Design review of a minibinder against an actinomycete GXWXG domain-containing protein

The starting design is a 76-residue minibinder that lays its second helix and second strand against a patch of strands and loops on a GXWXG domain-containing protein from Actinomycetes.

Target sequence: MSTRERFDELRSAVAPTPAQLDELWSDLEVATVEDMLGHWAGGDFAMEHPASALLEKIKWHGKWFDGPLDVSPIVVRSDDGGIEANAAAAGGGAASVWSVEFRGESTATMVYDAMGVFDHFKKVDGDTVVGIMNGKLEPVFGTNDLYYFWLEREK

Starting design: MKIEEDEYIKVTKESLQEILKSLGVSHKIAENDKTMSNFWDNIKLVGSMTLELSDGRYLHLTKDEDGDIYAELKKE

Backbone model:
């Protein structure tokens, strides 16, 4: 089964576990900083994690990587149907993207300016990535459990 | 404080803040003490971070086994 097929299966699964997602993660290609540039729409896996409810509440749409030091980590749908960056939801700042070693691999990692939170990325393909949110998560979400999500490149 | 190409130096939060400003990479990160402290804590947590600068050089930030943080500026 290809990594794409495994990703699609987990994205549609009811309550995928961290172990299932980590098995997929281990087989994905690392993402470079260049791979992450562009605009992305996001979603998650149907896991029990407080970030899911929070992101739904703020109408999280995705992330914009307009440059390595110019990242909008929380782009939301507004009430008038537009899409806009929301710095307040990101702790009052934006983000940058770096190459960071995680689980023995150097991969693109988004680092929030104003929070001790960072997202590691690996590629399903050129238009789809899996993200793992890591860091000091308890102050923000009430748990240190990792949060798994995906991004699809917007056209 | 400035860092020269191929220099490998031990940094403090304050000297790294000066390095980031001198490299022009730090407008949001080193803007105030809160964001700089957050960035410093993130380095300690992840242990290794690398940024490709707009001029093609790389800023490497690493934590050694004693917990000391080093900065290195390289072409690769």
């Amino acid at each position: 089964m290809s990594t794409r097929e495994r990703f699609d299966e987990l994205r549609s699964a009811v309550a995928p576990t961290p172990a299932q997602l980590d098995e997929l993660w281990s087989d994905l290609e690392v993402a470079t900083v260049e791979d992450m540039l562009g605009h992305w729409a996001g979603g998650d896996f149907a896991m029990e994690h407080p970030a899911s409810a929070l992101l739904e509440k703020i109408k999280w749409h995705g992330k914009w990587f307009d440059g390595p030091l110019d990242v909008s980590p929380i782009v939301v749908r507004s009430d008038d149907g537009g899409i806009e960056a929301n710095a307040a939801a990101a702790g009052g700042g934006a983000a940058s993207v770096w190459s960071v070693e995680f689980r023995g691999e150097s991969t693109a990692t988004m680092v929030y300016d104003a929070m001790g939170v960072f997202d590691h990325f690996k590629k399903v393909d050129g238009d789809t990535v899996v993200g793992i949110m890591n860091g000091k998560l308890e102050p923000v979400f009430g748990t240190n459990d990792l949060y798994y999500f995906w991004l699809e490149r917007e056209k | 404080m400035k860092i020269e190409e191929d220099e490998y130096i031990k940094v403090t939060k304050e000297s790294l803040q000066e390095i980031l400003k001198s490299l022009g990479v730090s407008h949001k990160i080193a803007e105030n003490d809160k964001t700089m402290s957050n960035f410093w804590d993130n380095i300690k947590l992840v242990g290794s971070m690398t940024l490709e600068l707009s001029d093609g050089r790389y800023l490497h930030l690493t934590k050694d086994e004693d917990g000391d943080i080093y900065a290195e500026l390289k072409k690769e």

Binder residues I29, F39, M49, L51 and L61 gather around target W98, while binder V25 and L51 rest on target L69. On helix 2, N38 hydrogen-bonds to the target backbone at Y112, D113, M115 and G116, D41 forms a salt bridge with target K136, and L45 lies against target F118. On strand 2, T50 pairs backbone to backbone with target S99.

All structures here are models, and every binding outcome is a prediction drawn from them, not a measurement. Substitutions are in the binder, and each variant is compared with the parent, meaning the best design up to that point.

1. H27->F is predicted to leave affinity for the target as it is. Neither histidine nor phenylalanine makes steady contact with the target from this loop position, so the more hydrophobic ring has no evident partner in this model. The starting design remains the parent.

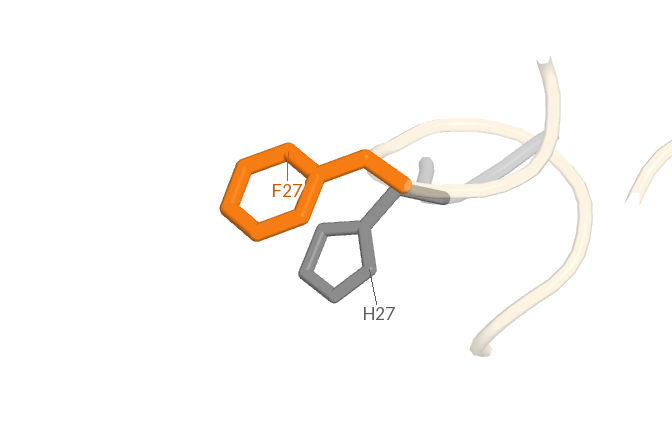
H27->F, with no target residue near enough to draw; close-ups show the old side chain in gray, the new one in orange and target residues in blue. In every panel, a dashed line is a polar contact in that particular model; some don't hold up in repeat predictions, and the text doesn't count them.

2. Carrying L45->Q and L51->Q, the binder is predicted to bind far better than the parent. Q45 keeps the leucine's contact with target F118, reaches K136 and hydrogen-bonds to the backbone of G116. Q51 stays against target L69 and W98, adds P68 and hydrogen-bonds to the backbone of V97. Binder V25 loses target L69, and binder M49 loses target V100. Glutamine plausibly suits both sites because its methylene groups can pack while its amide satisfies an exposed backbone group, though the gain cannot be divided between the two substitutions. This variant becomes the parent.

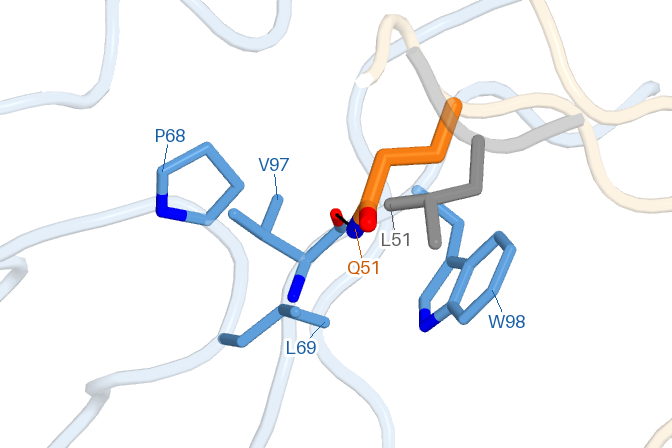
L51->Q beside target P68, L69, V97 and W98.

3. In terms of predicted binding, F39->E with L61->A makes the binder far inferior to the parent. Both original side chains lie against target W98, and the variant cannot be placed on the target with confidence. Putting a carboxylate beside the indole and shortening a nearby leucine probably strips away hydrophobic cover, but either change could be responsible. Neither is kept.

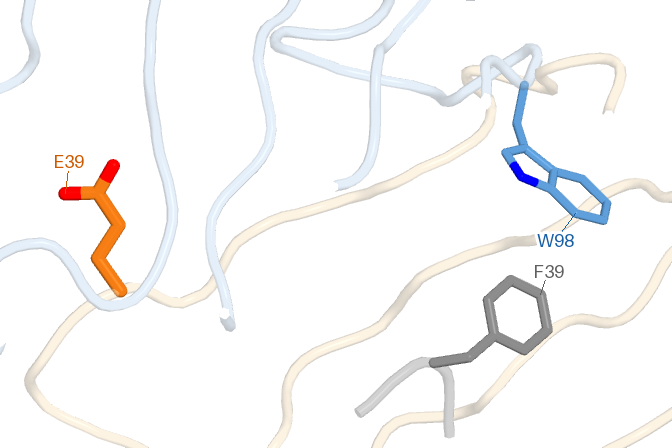
F39->E near target W98, with the variant overlaid on the parent's pose.

4. Introduced together, T35->A, G47->K and Q51->F produce no net change in predicted binding. A35 only grazes target D113, where threonine packs, while K47 reaches target E101. F51 keeps the contacts with target P68, L69 and W98 but cannot hydrogen-bond to V97. Binder N42 and Q45 also gain contacts around target G116, G135 and K136. Gains and losses may cancel, and the parent stays.

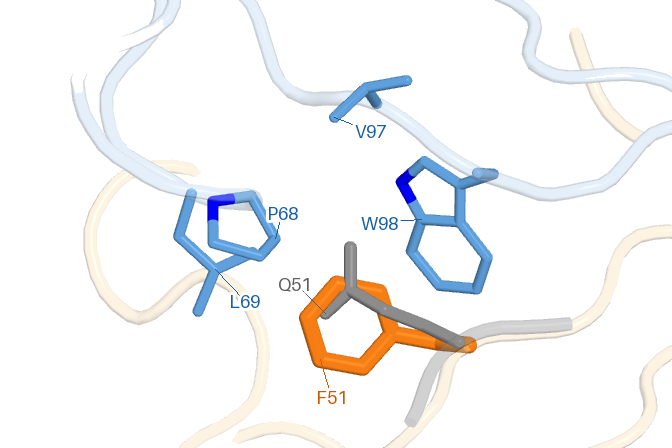
Q51->F among target P68, L69, V97 and W98.

5. With Q51->K, the binder is expected to hold the target far less firmly. Lysine keeps the hydrogen bond to the target's V97 backbone and the contact with W98, but gives up P68 and L69; binder V25 newly touches target W98. The hydrogen bond alone is evidently not enough. Lost packing and a positive charge in a largely nonpolar spot are plausible costs, and Q51 is retained.

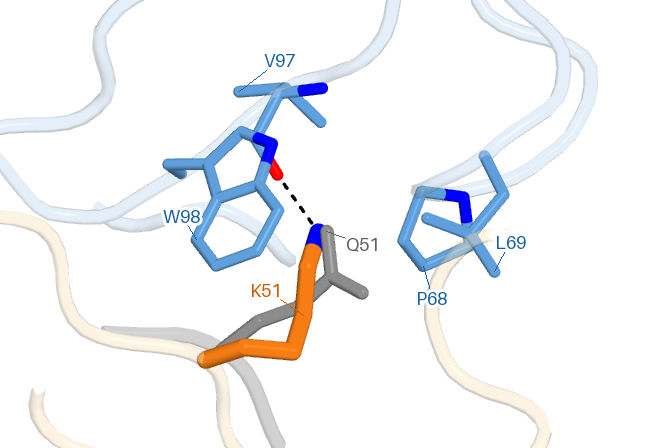
Q51->K with target P68, L69, V97 and W98.

6. M49->G sharply weakens predicted affinity. Methionine lies against target W98 and V111, whereas glycine only brushes W98, S99 and V100. Removing the side chain probably leaves a hollow in the interface and may loosen strand 2, since glycine favors strands poorly. A new salt bridge from binder K28 to target D70 and a hydrogen bond from binder N42 to the target's Y112 backbone do not compensate. M49 stays.

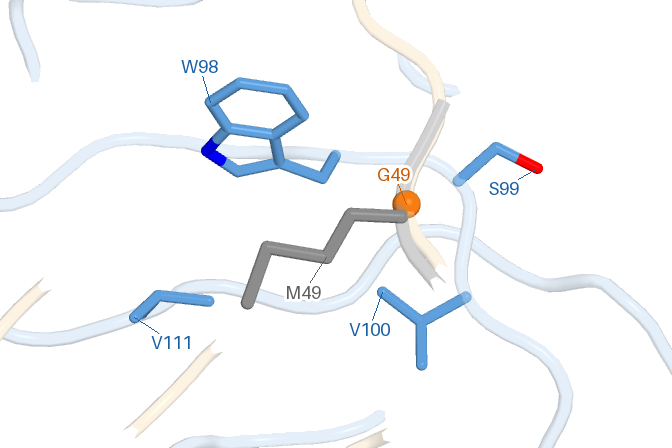
M49->G opposite target W98, S99, V100 and V111.

7. Carrying T35->F, the binder is modelled as binding better than the parent. Threonine touches only target D113, while the phenyl ring extends across G93, D113 and A114. Glycine and alanine leave the surface of these target loops accessible, which probably lets a broad, flat side chain settle against them. Binder M49 also regains target V100. This variant is the new parent.

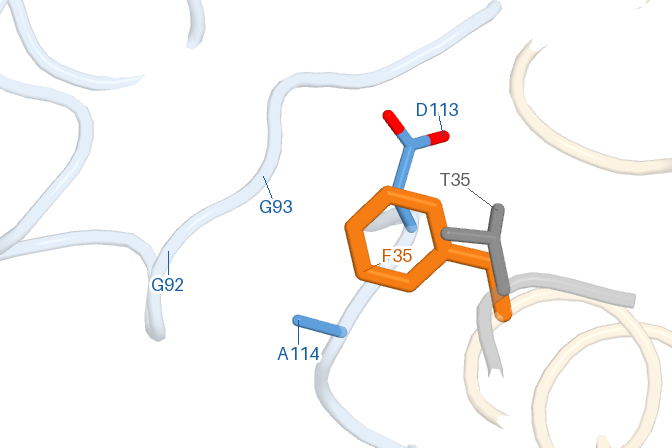
T35->F next to target G92, G93, D113 and A114.

8. For predicted binding, D33->E with T50->S puts the binder on par with the parent. Position 33 has no steady target contact with either acid. S50 preserves the pairing with target S99, which uses backbone atoms and does not need threonine's methyl group. Binder Q51 picks up target P68, a contact that comes and goes between models. Neither substitution is carried forward.

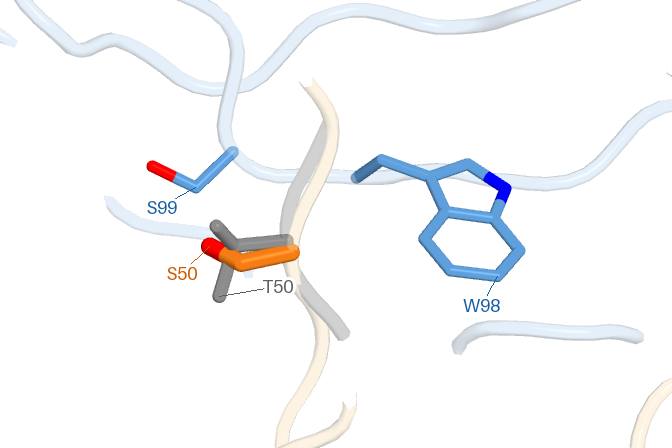
T50->S alongside target W98 and S99.

9. Introduced into the parent, H27->F and T50->S bring no net change in computed binding. In this background F27 does reach the target, lying against L69 and W98, and S50 keeps the backbone pairing with target S99. Binder Q51 gains target P68, and binder L59 gains target W98. The extra hydrophobic contact brings no clear benefit, so the parent stands.

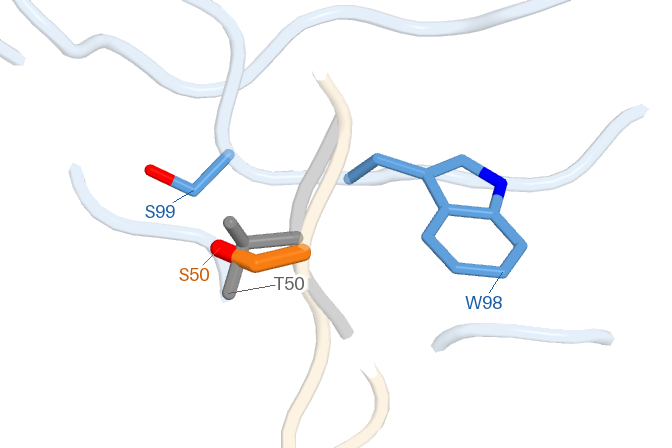
T50->S and the neighboring target residues W98 and S99.

10. With T50->S alone, the binder is predicted to hold the target just as firmly. The pairing with target S99 persists. The contacts from binder Q51 to target P68 and binder L59 to target W98 appear again, so they do not require F27. T50 is retained.

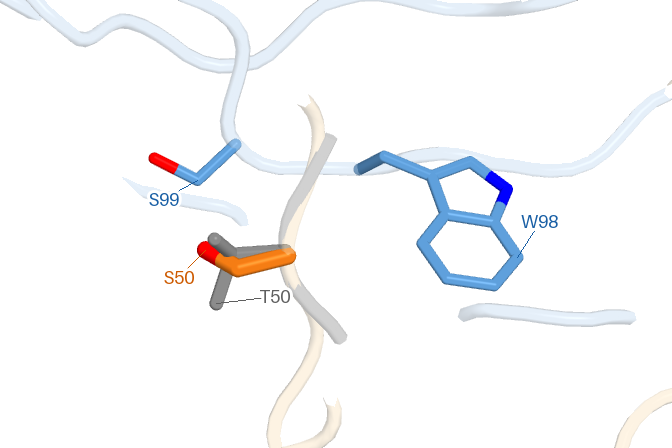
T50->S across from target W98 and S99.

11. G47->K leaves predicted affinity essentially unchanged. Glycine has no steady contact, while lysine lies against target E101, though without a salt bridge. Binder K28 gains hydrogen bonds to the target backbone at L69 and A95 and a salt bridge with D113. Such exposed polar contacts may do little more than replace interactions with water. The parent is unchanged.

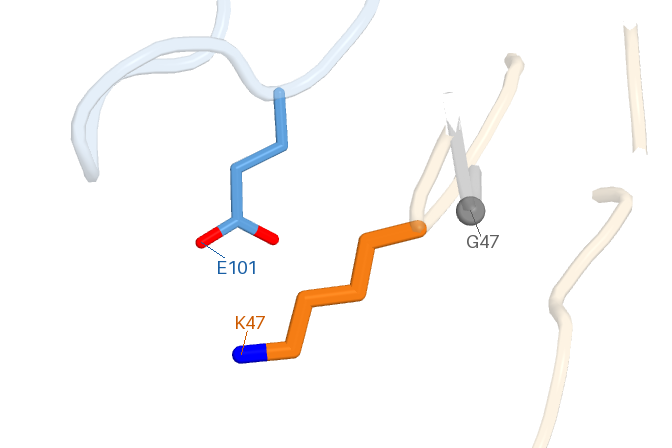
G47->K beside target E101.

12. Carrying L20->M, H27->F and H60->E, the binder is expected to bind like the parent. Positions 20, in helix 1, and 60, in strand 3, make no steady target contact before or after. F27 again lies on target L69 and W98, and the extra contacts of binder Q51 and L59 recur. The interface resembles that of variant 9, and none of these substitutions is adopted.

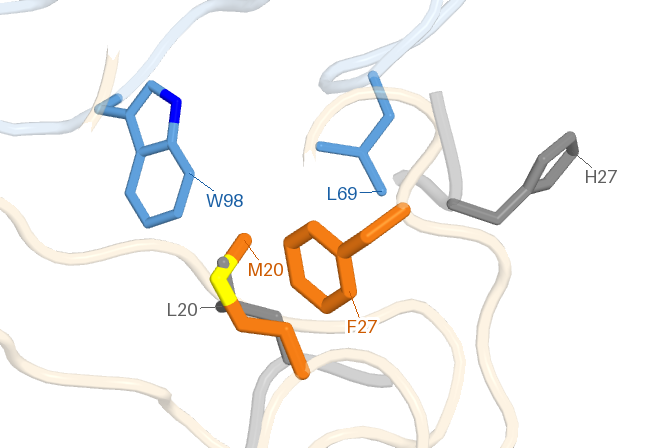
H27->F and L20->M, with target L69 and W98.

13. In terms of modelled binding, E52->D leaves the binder level with the parent. Neither acid steadily touches the target, so shortening this strand 2 side chain while keeping its charge has little to disturb. E52 stays.

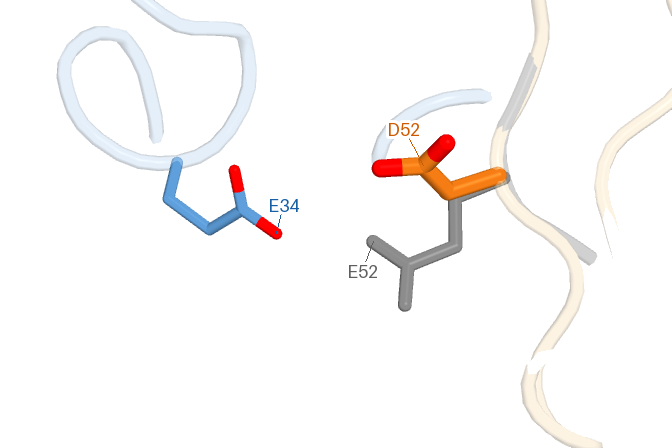
E52->D, with target E34 drawn.

14. Introduced together, I29->V, F39->Y and Q51->I produce a large loss in predicted binding. No reliable pose emerges. In the parent, I29 skims target S96 and D113, F39 rests on W98, and Q51 touches L69 and W98 while bonding to the V97 backbone. Isoleucine cannot make that bond, and tyrosine brings a hydroxyl into a hydrophobic cluster, but no single substitution can be blamed. All are dropped.

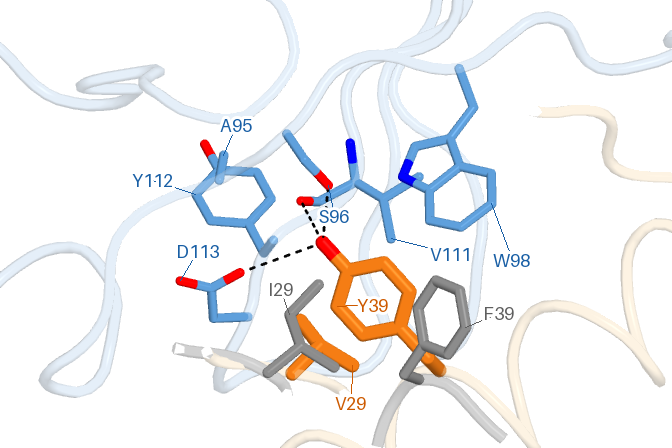
F39->Y and I29->V near target A95, S96, W98, V111, Y112 and D113.

15. With L20->M and T50->S, the binder is predicted to hold the target less firmly. Position 20 still makes no steady contact, and S50 still pairs with target S99. Each substitution has appeared in neutral variants, and the contacts do not explain this loss. The parent stays.

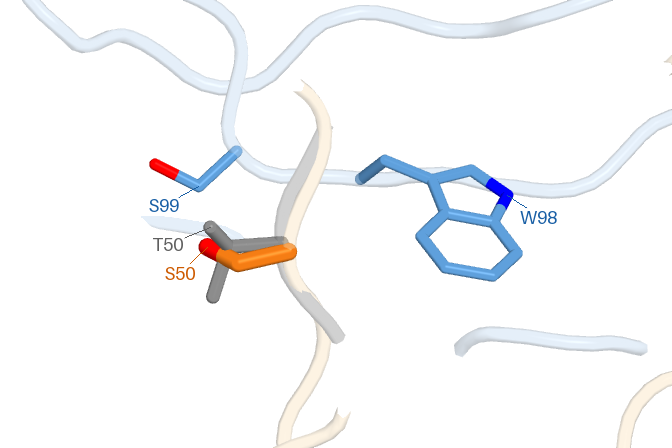
T50->S facing target W98 and S99.

16. F39->M with Q45->I weakens predicted affinity. M39 still touches target W98, I45 still touches target F118 and K136, and binder N42 gains target F118. With the partners largely unchanged, the cost may lie in trading a rigid ring for a flexible chain, or in removing an amide able to bond to the target backbone. The two effects are not separated, and neither substitution is kept.

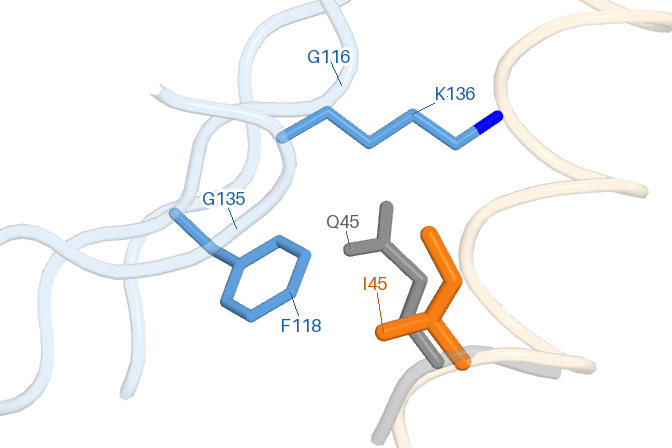
Q45->I with target G116, F118, G135 and K136.

17. Carrying Q51->M, the binder is computed to bind far worse than the parent. Glutamine's contacts with target L69, W98 and the V97 backbone give way to a model with no dependable pose. Methionine is similar in size but lacks the amide, which suggests that the hydrogen bond matters. That cannot be the whole explanation, since lysine keeps the bond and fares badly, while phenylalanine lacks it and is tolerated in variant 4. Q51 remains.

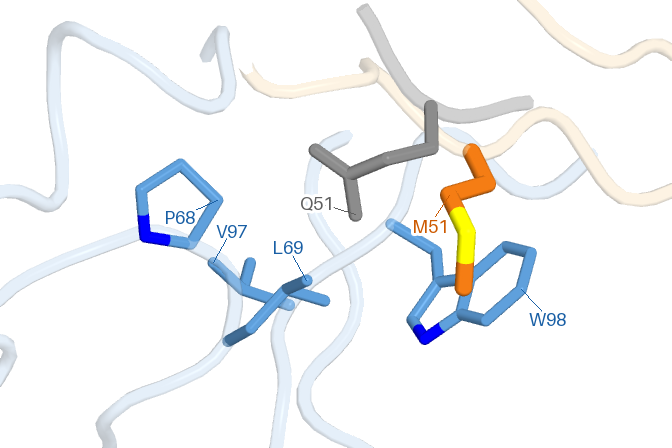
Q51->M near target P68, L69, V97 and W98.

18. In terms of predicted binding, H27->F, I29->T and G47->K together make the binder superior to the parent. F27 covers target L69, S96 and W98. Where isoleucine only skims the surface, T29 packs against target G93 and D113 and hydrogen-bonds to D113 and the A94 backbone. K47 now forms a salt bridge with target E101, and binder K28 forms one with target D70. Binder F35 gives up target G93 and A114, and binder N38 no longer packs against target D113. H27->F and G47->K are each neutral alone in earlier parents, which points to threonine's hydroxyl or to cooperation among the substitutions; I29->T is not tested alone. This variant becomes the parent.

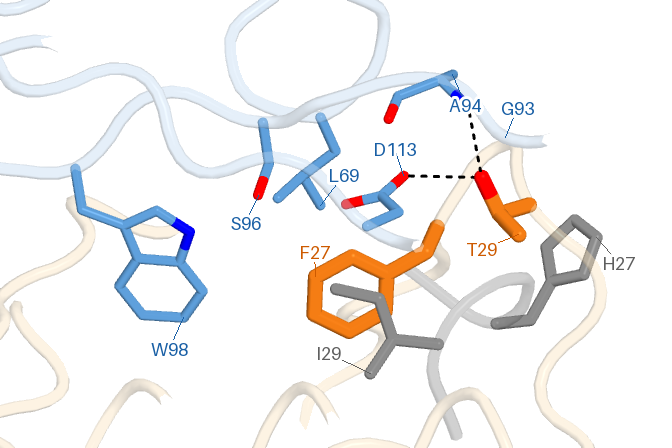
I29->T and H27->F with target L69, G93, A94, S96, W98 and D113, the old binder overlaid on the new pose.

19. Introduced into this parent, F27->W, F39->W and T50->E produce no net change in predicted binding. W27 keeps the same target partners, W39 adds target V111 to W98, and E50 preserves the backbone pairing with target S99. Binder F35 gains target G92, G93 and A114, but binder V25 loses target L69 and binder K28 loses target D70. The larger rings appear to fit, with gains perhaps offset by these losses. The parent is retained.

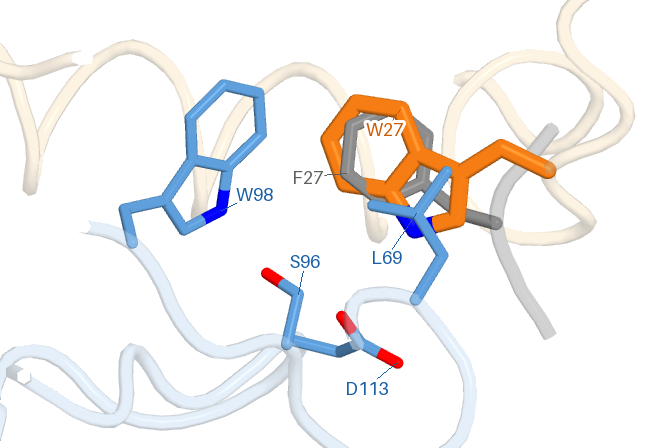
F27->W beside target L69, S96, W98 and D113.

The best design overall is variant 18, which carries H27->F, I29->T, T35->F, L45->Q, G47->K and L51->Q. Its interface is modelled with confidence, and it is predicted to bind far better than the starting design.

Final design: MKIEEDEYIKVTKESLQEILKSLGVSFKTAENDKFMSNFWDNIKQVKSMTQELSDGRYLHLTKDEDGDIYAELKKE

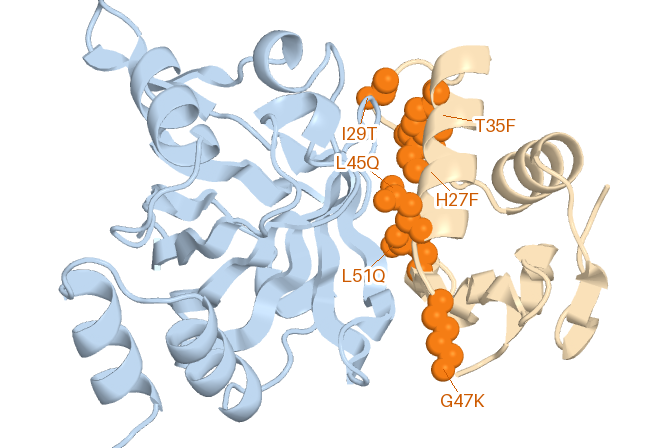
The final complex, with the target in pale blue, the binder in pale orange and side chains that differ from the start as orange spheres.

The predictions favor a hydrophobic cluster around target W98, supplied by binder F27, F39, M49 and L61, with V46 covering target V100 and F118. Position 49 appears to need a substantial side chain. At 39, phenylalanine or tryptophan is accommodated, whereas variants with glutamate, tyrosine or methionine fare worse, always alongside other substitutions. Phenylalanine at 35, beside target D113, is the only substitution predicted to help on its own.

Around that cluster, the models favor neutral polar side chains that both pack and bond to the target backbone: Q51 to V97, Q45 to G116 and T29 to A94. Binder N38 and N42 bond to the target backbone between Y112 and G116, although neither position is varied. Position 50 contributes through its backbone and can accept serine or glutamate. Salt bridges to target D70 and E101 accompany the best design but have no isolated benefit, and changes away from the interface offer no predicted gain. The clearest things to avoid are glycine at 49, lysine or methionine at 51, and the combined loss of hydrophobic side chains at 39 and 61.